Editing a minibinder against an archaeal HTH bat-type domain-containing protein

The target is an HTH bat-type domain-containing protein from Archaea, modelled with this sequence: MIEGDNMSNRLAELNLRYMQVEFSLETGVNLPGSALPEFFPMCEFITLHERTESGLICYLRLEFSHKDKLKGNYGAIKILEVISQTPNSALVKALAGGPVAMIFSRHEDAWWISPTYLNGNGMMMTIRGTTEGLRRIRTELSALVGNGFSVKLGSESLRSPEFIDLLPQKQRLVLDKAIEMGYYSRPRGCTQRDIAEAMNIKQATVSEHLQSAESKIIHSIGK

The starting binder has 64 residues: MSEPERRFREMQAKIDGFTVSVVNGSPVITYTLTEGVTDEDFDEVWRFIDDPAALEWMKEYLAQ

Predicted structure:
């Protein structure tokens, strides 16, 4: 756990936010991505593989009329590997090297999450990050495409299942630890004090997070 | 005018298309980015989103 810490573990101690940005193809007309919908009516970000100096290596879901589109060369993306495909769609590993993707490749304090996609209506990006990271993204996007794009801000999920998060990150971590230690088992495998000691936080904090998490989960079941 | 309403109105006056909603119990602020939106405005939006008193005001505001 400690030695294997990654970006997500370090970021769990930060106040992470959500920002959603949307702009039309006309707003992005000078970007290489503006031509992509002619070949791929849907280009959807699935997950990041790695950041590079040339852009983001990521997994994309592409929709197309003919599989021959997968063999083309495109300014905004370079298809590196076709992972799976159907007659009209594919999951690919690709280098996203356009100016928008480069904004995200240069820094690790803000990143794409679902939903993030490009289609005939334009670009939709859902971004998680620190306030400082989101501010930088806003500024760099404005410098790149100008003003007038739509912004949505929130401290919790904004849309998709990954975006619609019923539990704040801290409450989720406490709840997961409680489950792991058998707190909800009969008989109980631990006390809240045991959880607090394992996580190096106050028992009152555990109590508040578990009560809030329990309320949210129970409320969601009754729908 | 309550303090959350004053803050809302100040931001609404500075920021084009400034609206609020509550999604799954959490505030969401939507706006159109213009040249006049400063880093201080951005930070104030986040402080507004994080304020429990502002959330309660937003629920009442949206119910009207």
């Amino acid at each position: 756990m400690i030695e294997g810490d990654n970006m997500s573990n370090r970021l769990a101690e930060l106040n992470l936010r959500y920002m959603q940005v949307e702009f039309s193809l006309e707003t992005g007309v000078n970007l290489p991505g503006s031509a992509l919908p002619e070949f791929f009516p849907m280009c959807e970000f699935i997950t990041l593989h790695e950041r590079t100096e040339s852009g983001l290596i990521c997994y994309l879901r592409l929709e197309f009329s003919h599989k021959d589109k997968l063999k083309g060369n495109y300014g905004a993306i370079k298809i590196l590997e076709v992972i799976s495909q159907t007659p009209n769609s594919a999951l690919v590993k690709a280098l996203a090297g356009g100016p928008v993707a480069m904004i995200f490749s240069r820094h690790e304090d803000a990143w794409w999450i679902s939903p993030t996609y490009l289609n005939g209506n334009g670009m939709m990006m859902t971004i998680r990050g620190t306030t400082e990271g989101l501010r930088r993204i806003r500024t760099e996007l404005s410098a790149l495409v100008g003003n007038g794009f739509s912004v949505k801000l929130g401290s919790e999920s904004l849309r998709s299942p990954e975006f619609i998060d019923l539990l704040p990150q801290k409450q989720r971590l406490v709840l997961d630890k409680a489950i792991e230690m058998g707190y909800y088992s009969r008989p109980r495998g631990c006390t809240q004090r045991d959880i607090a000691e394992a996580m190096n936080i106050k028992q009152a904090t555990v109590s508040e997070h578990l009560q809030s998490a329990e309320s949210k989960i129970i409320h969601s079941i009754g729908k | 005018m309550s303090e959350p309403e004053r803050r809302f109105r100040e931001m609404q006056a500075k920021i084009d298309g400034f609206t609020v909603s509550v999604v799954n119990g959490s505030p969401v602020i939507t706006y159109t980015l213009t040249e006049g939106v400063t880093d201080e405005d951005f930070d104030e939006v986040w402080r507004f989103i994080d304020d429990p008193a502002a959330l309660e005001w937003m629920k009442e505001y949206l119910a009207q």

All structures and effects on binding below are computational judgments of a predicted interface, and none is measured.

The first variant, p.Asp50Ala, edits the binder's second helix, where Asp50 forms a salt bridge with target Arg17. It is expected to be a much weaker binder than the starting design, which remains the parent sequence, the best so far and the basis for further edits. Alanine hardly reaches the arginine, so the lost charge pairing is the likely cause.

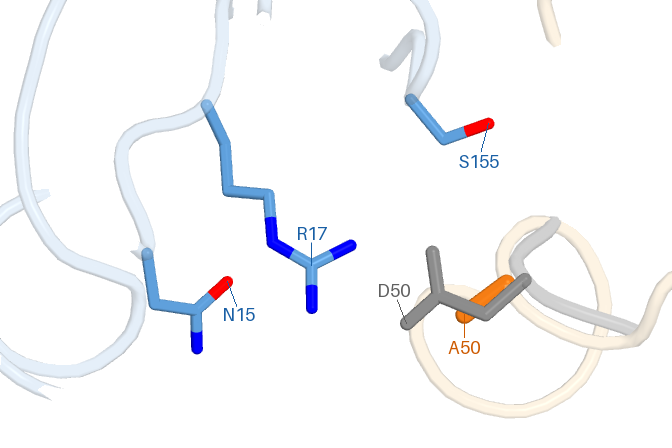
The p.Asp50Ala edit, with the old side chain in gray, the new one in orange, and target Asn15, Arg17 and Ser155 in blue. Throughout, dashed lines are the polar contacts of just the one model drawn; the discussion ignores those that don't recur across predictions.

Next comes p.Pro27Glu + p.Tyr31Ala + p.Glu35Lys + p.Ile49Val. Tyr31, on the binder's second strand, pairs its backbone with target Val151 and rests against Val151 and Leu153. Binder Ile49 meets the same leucine, while Pro27 and Glu35 are peripheral. Predicted binding is much weaker. The binder shifts, with its residues 31 and 33 now pairing with target Leu153 and Val151, respectively. Smaller side chains may let the strand slip, though no single edit can be blamed.

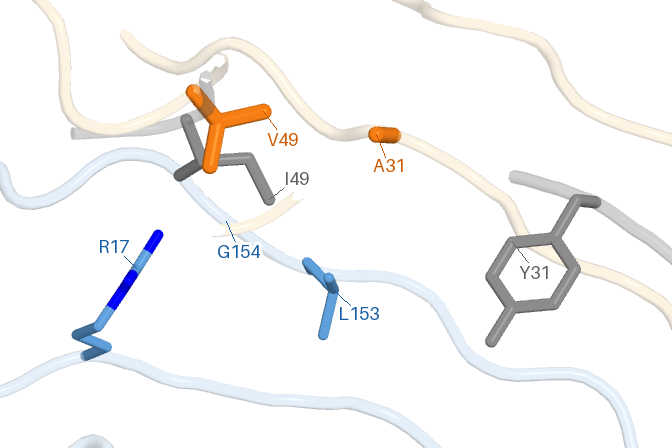
The p.Tyr31Ala and p.Ile49Val edits near target Arg17, Leu153 and Gly154, with the old binder laid onto the new pose.

In p.Ile29Pro + p.Thr32Glu + p.Leu33Phe + p.Asp39Asn, the original strand residues contact target Leu153, Gly148, Phe149 and Arg138, and binder Asp39 forms a salt bridge with that arginine. This too is expected to be a much weaker binder. Pro29 keeps a backbone bond and Phe33 reaches target Ser142 and Asn147, but Asn39 replaces the salt bridge with a hydrogen bond. Lost charge or strain from proline could be responsible.

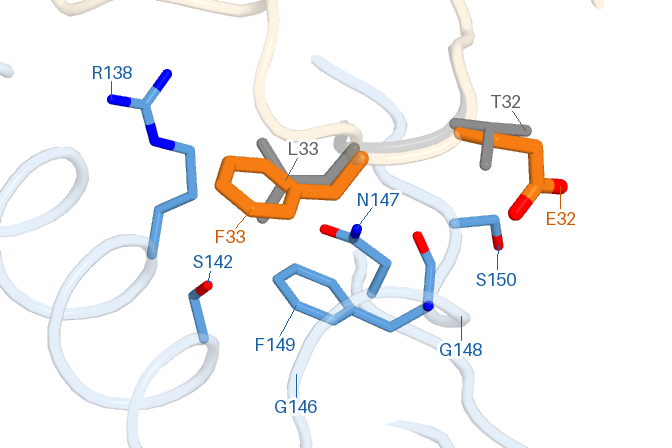
The p.Leu33Phe and p.Thr32Glu edits beside target Arg138, Ser142, Phe149 and Ser150.

The variant p.Tyr31Ile + p.Thr38Asn replaces the ring lying on target Val151 and Leu153, and a loop threonine that grazes target Arg138. The prediction is weaker binding. Ile31 holds the valine but misses the leucine, Asn38 makes no lasting contact, and contacts with target Gly148 and Leu134 disappear. A shorter, branched side chain probably fills the tyrosine's space poorly.

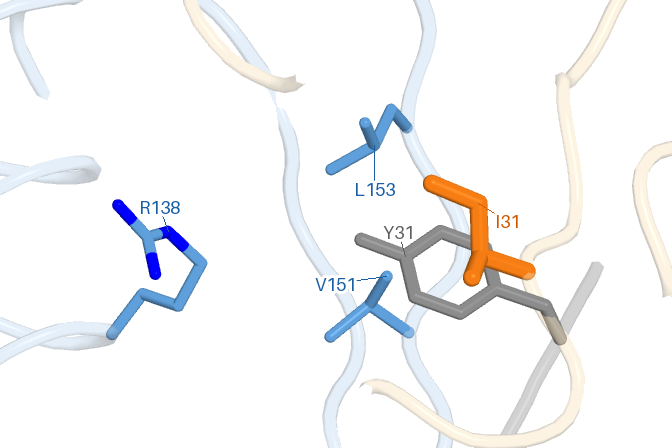
The p.Tyr31Ile edit with target Arg138, Val151 and Leu153.

With p.Thr34Tyr + p.Asp50Trp, aromatics replace a loop residue skimming target Asn147 and the acid paired with target Arg17. A much weaker binder is expected. Tyr34 remains peripheral, and Trp50 lies against target Arg17 and Ser155. Added surface apparently does not make up for the salt bridge.

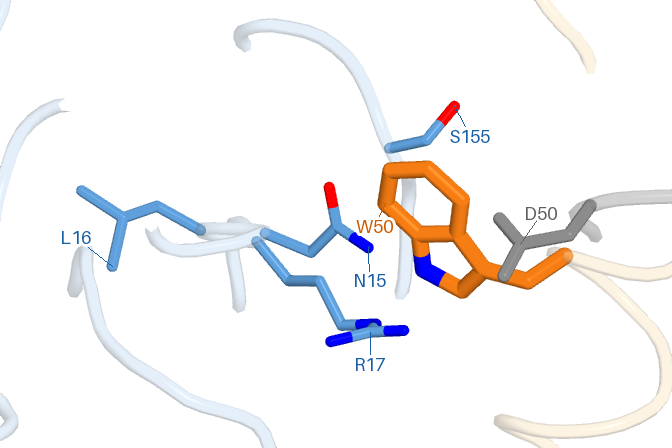
The p.Asp50Trp edit near target Asn15, Leu16, Arg17 and Ser155.

The pair p.Tyr31Pro + p.Glu35Asp alters the strand partner of target Val151 and a loop residue just touching target Asn147. Binding is predicted to be much weaker, and the binder cannot be placed reliably. Proline lacks the amide hydrogen used in strand pairing, which may compound the loss of the ring.

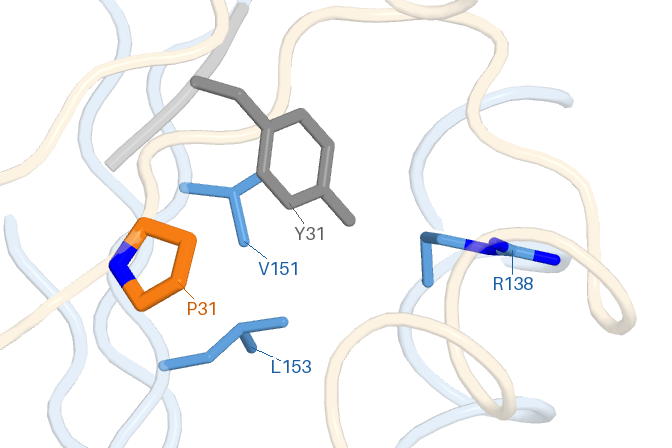
The p.Tyr31Pro edit laid onto the earlier pose, beside target Arg138, Val151 and Leu153.

The single edit p.Tyr31Phe removes only the hydroxyl from the ring against target Val151 and Leu153. The variant is expected to be a much weaker binder. Phe31 retains both the packing and the backbone pairing, so the contacts do not explain why the hydroxyl matters.

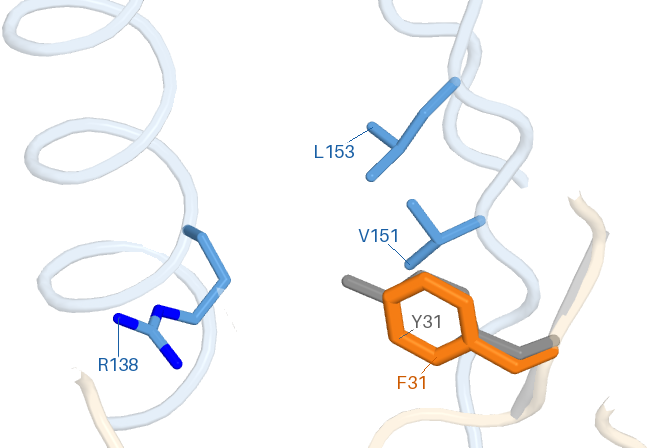
The p.Tyr31Phe edit facing target Arg138, Val151 and Leu153.

In p.Trp46Asp, an acid replaces a helix residue that spans target Arg17, Thr131, Leu134, Leu153 and Gly154. Much weaker binding is predicted. Asp46 still meets Thr131 and forms a salt bridge with target Arg135, while binder Asp39 loses its hold on target Arg135 and Arg138. Besides removing hydrophobic cover, the new charge probably disturbs the existing ion pairs.

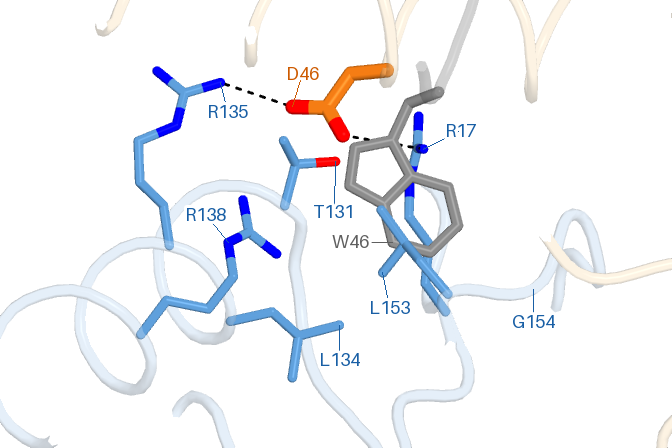
The p.Trp46Asp edit among target Arg17, Thr131, Leu134, Arg135, Arg138 and Leu153.

The variant p.Leu33Val + p.Val37Ala + p.Asp39Glu + p.Phe42Thr changes binder residues surrounding target Arg138, with Phe42 also nestling against target Met19, Leu134, Arg135 and Leu153. It is expected to be a weaker binder. Val33 and Ala37 lose touch with Arg138, while Glu39 and Thr42 hydrogen-bond to target Thr139 and Arg138, respectively. These polar contacts seem a poor exchange for the lost packing.

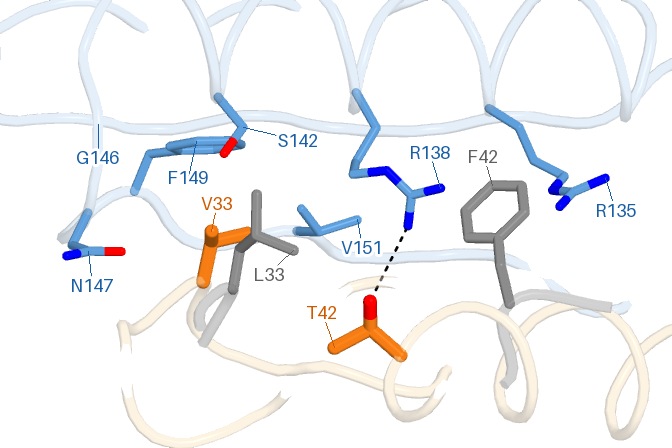
The p.Leu33Val and p.Phe42Thr edits near target Arg135, Arg138, Phe149 and Val151.

Next is p.Ser26Arg + p.Leu33Tyr + p.Val45Phe + p.Trp46Asn. Ser26 brushes target Glu156, Leu33 lies against target Arg138 and Phe149, and Val45 and Trp46 both cover target Leu153. The variant is expected to be a stronger binder and becomes the parent sequence. Arg26 settles against Glu156, Tyr33 adds target Ser142, Phe45 keeps the leucine contact, and Asn46 hydrogen-bonds to target Arg17. The new rings may fill the interface better, but this comparison cannot separate the edits.

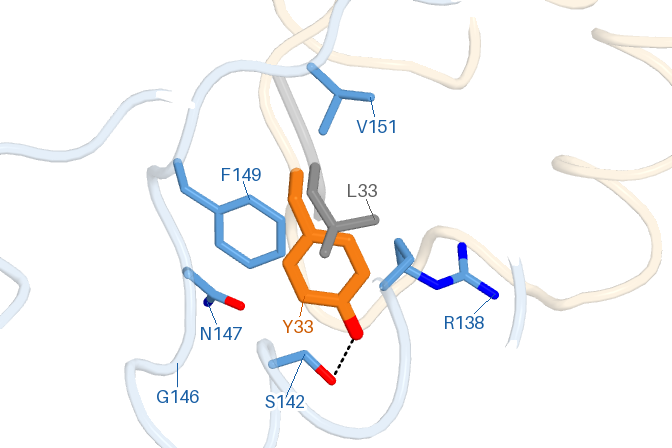
The p.Leu33Tyr edit with target Arg138, Ser142, Asn147 and Phe149.

In p.Arg26Tyr + p.Val28Ile + p.Phe42Leu + p.Ile49Phe, the old strand residues touch target Glu156 and Leu158, and the old helix residues share target Leu153. Predicted binding is much weaker than for the new parent sequence. No dependable arrangement emerges, so loss of the binder's broadly packed Phe42 ring is only a possible cause.

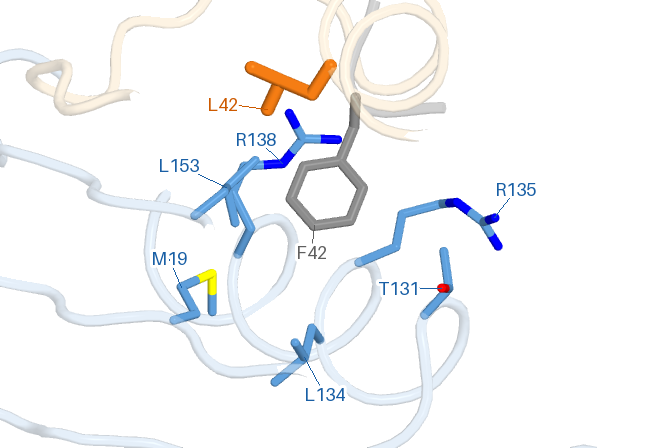
The p.Phe42Leu edit laid onto the earlier pose, among target Met19, Leu134, Arg135, Arg138 and Leu153.

The set p.Ile29Glu + p.Phe42Val + p.Asp43Glu + p.Ile49Lys replaces hydrophobic residues around target Leu153 and lengthens the acid paired with target Arg135. A much weaker binder is expected, and its position is uncertain. Adding charges beside a nonpolar patch while shrinking binder Phe42 plausibly undermines the packing.

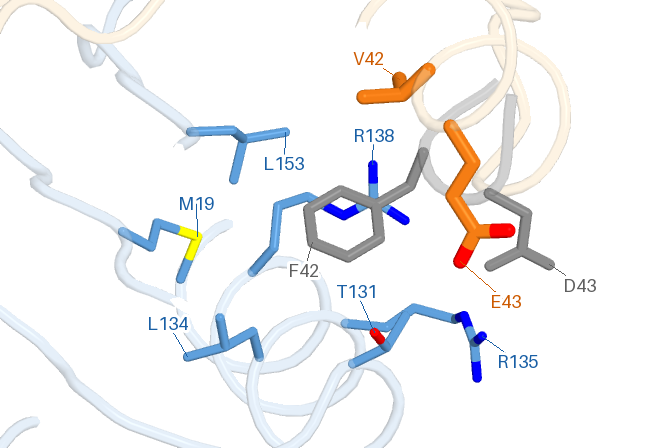
The p.Phe42Val and p.Asp43Glu edits laid onto the earlier pose, near target Met19, Leu134, Arg135 and Leu153.

The edit p.Asn46Ser shortens the side chain that hydrogen-bonds to target Arg17. This variant is expected to be a stronger binder and is carried forward as the parent sequence. Ser46 only grazes target Arg17, Thr131 and Leu153, and binder Tyr31 and Phe45 come away from that leucine. The contacts do not account for the gain.

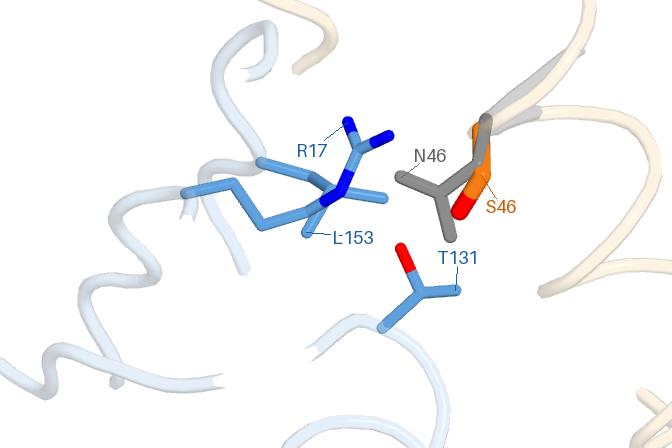
The p.Asn46Ser edit beside target Arg17, Thr131 and Leu153.

With p.Ile29Asp + p.Glu35His, the edits fall on residues making backbone hydrogen bonds to target Leu153 and Asn147. The prediction is much weaker binding, with no trustworthy placement. Aspartate is generally a poor strand former and may unsettle the pairing, although the histidine could contribute.

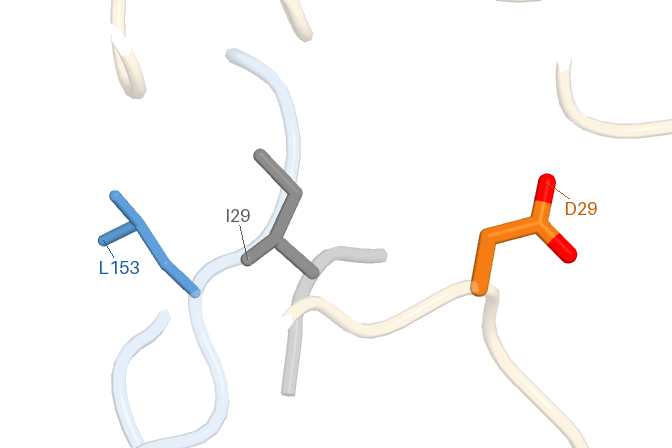
The p.Ile29Asp edit laid onto the earlier pose, next to target Leu153.

The variant p.Arg26Ser + p.Ser46Trp restores two starting residues. In the parent sequence, Arg26 only skims target Ser155 and Glu156, and Ser46 is similarly loose near target Arg17. A stronger binder is expected, and both edits are kept. Ser26 rests on Glu156, Trp46 regains its broad footprint, and binder Tyr31 and Phe45 return to target Leu153. Rebuilt hydrophobic packing is a likely reason, though the two reversions are not tested separately.

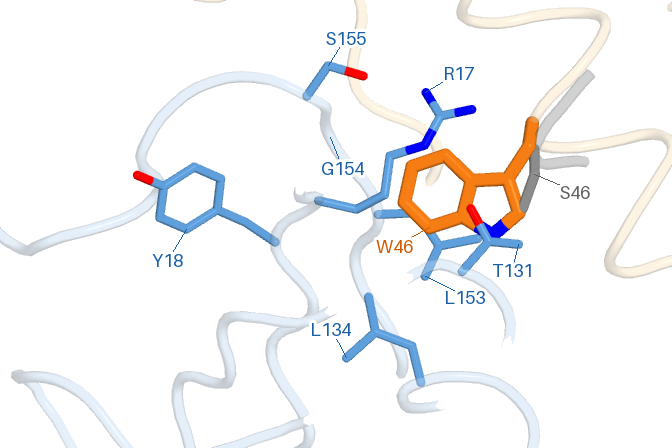
The p.Ser46Trp edit among target Arg17, Thr131, Leu134, Leu153 and Gly154.

In p.Ile29Pro + p.Asp50Tyr, the old residues provide backbone pairing with target Leu153 and the salt bridge to target Arg17. Binding is expected to be much weaker. Pro29 keeps a backbone bond, and Tyr50 leans on target Arg17 and Ser155. Loss of the charge pair would fit the other variants at binder position 50, though proline may add a cost.

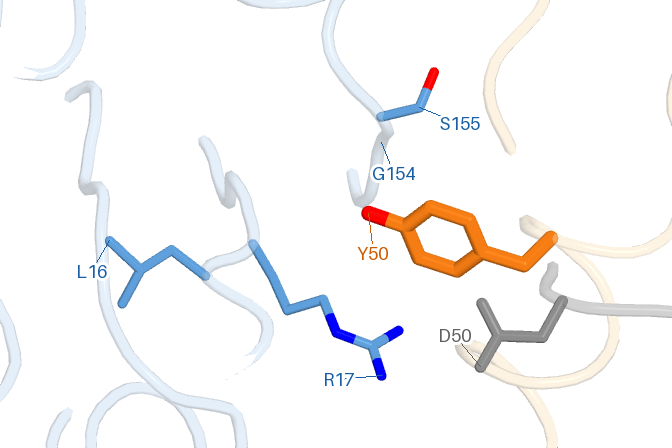
The p.Asp50Tyr edit near target Leu16, Arg17, Gly154 and Ser155.

The best design overall differs from the start only by p.Leu33Tyr + p.Val45Phe, edits whose separate contributions are unknown. It has a confidently predicted interface and is expected to be a much stronger binder than the starting design. Its sequence is: MSEPERRFREMQAKIDGFTVSVVNGSPVITYTYTEGVTDEDFDEFWRFIDDPAALEWMKEYLAQ

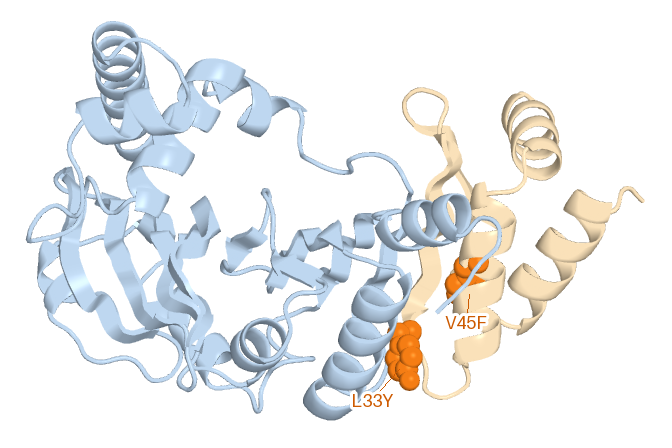
The whole final complex, with the target in pale blue, the binder in pale orange, and the side chains changed by p.Leu33Tyr + p.Val45Phe as orange spheres.

Against this target, the predictions favor a binder strand whose residues 29, 31 and 33 pair with the target backbone between Gly148 and Leu153, carrying isoleucine at 29 and tyrosine at 31 and 33. On the binder helix, they favor aromatic Phe42, Phe45 and Trp46 together with Ile49, covering the nonpolar surface of target Met19, Leu134 and Leu153. Around that patch, binder Asp39, Asp43 and Asp50 supply negative charges for target Arg138, Arg135 and Arg17, respectively. The clearest things to avoid are removing the hydroxyl of binder Tyr31, neutralizing Asp50 and putting aspartate at 46. On the less certain evidence of combined edits, the predictions also disfavor proline in the pairing strand, an acid at 29 and a smaller side chain at 42.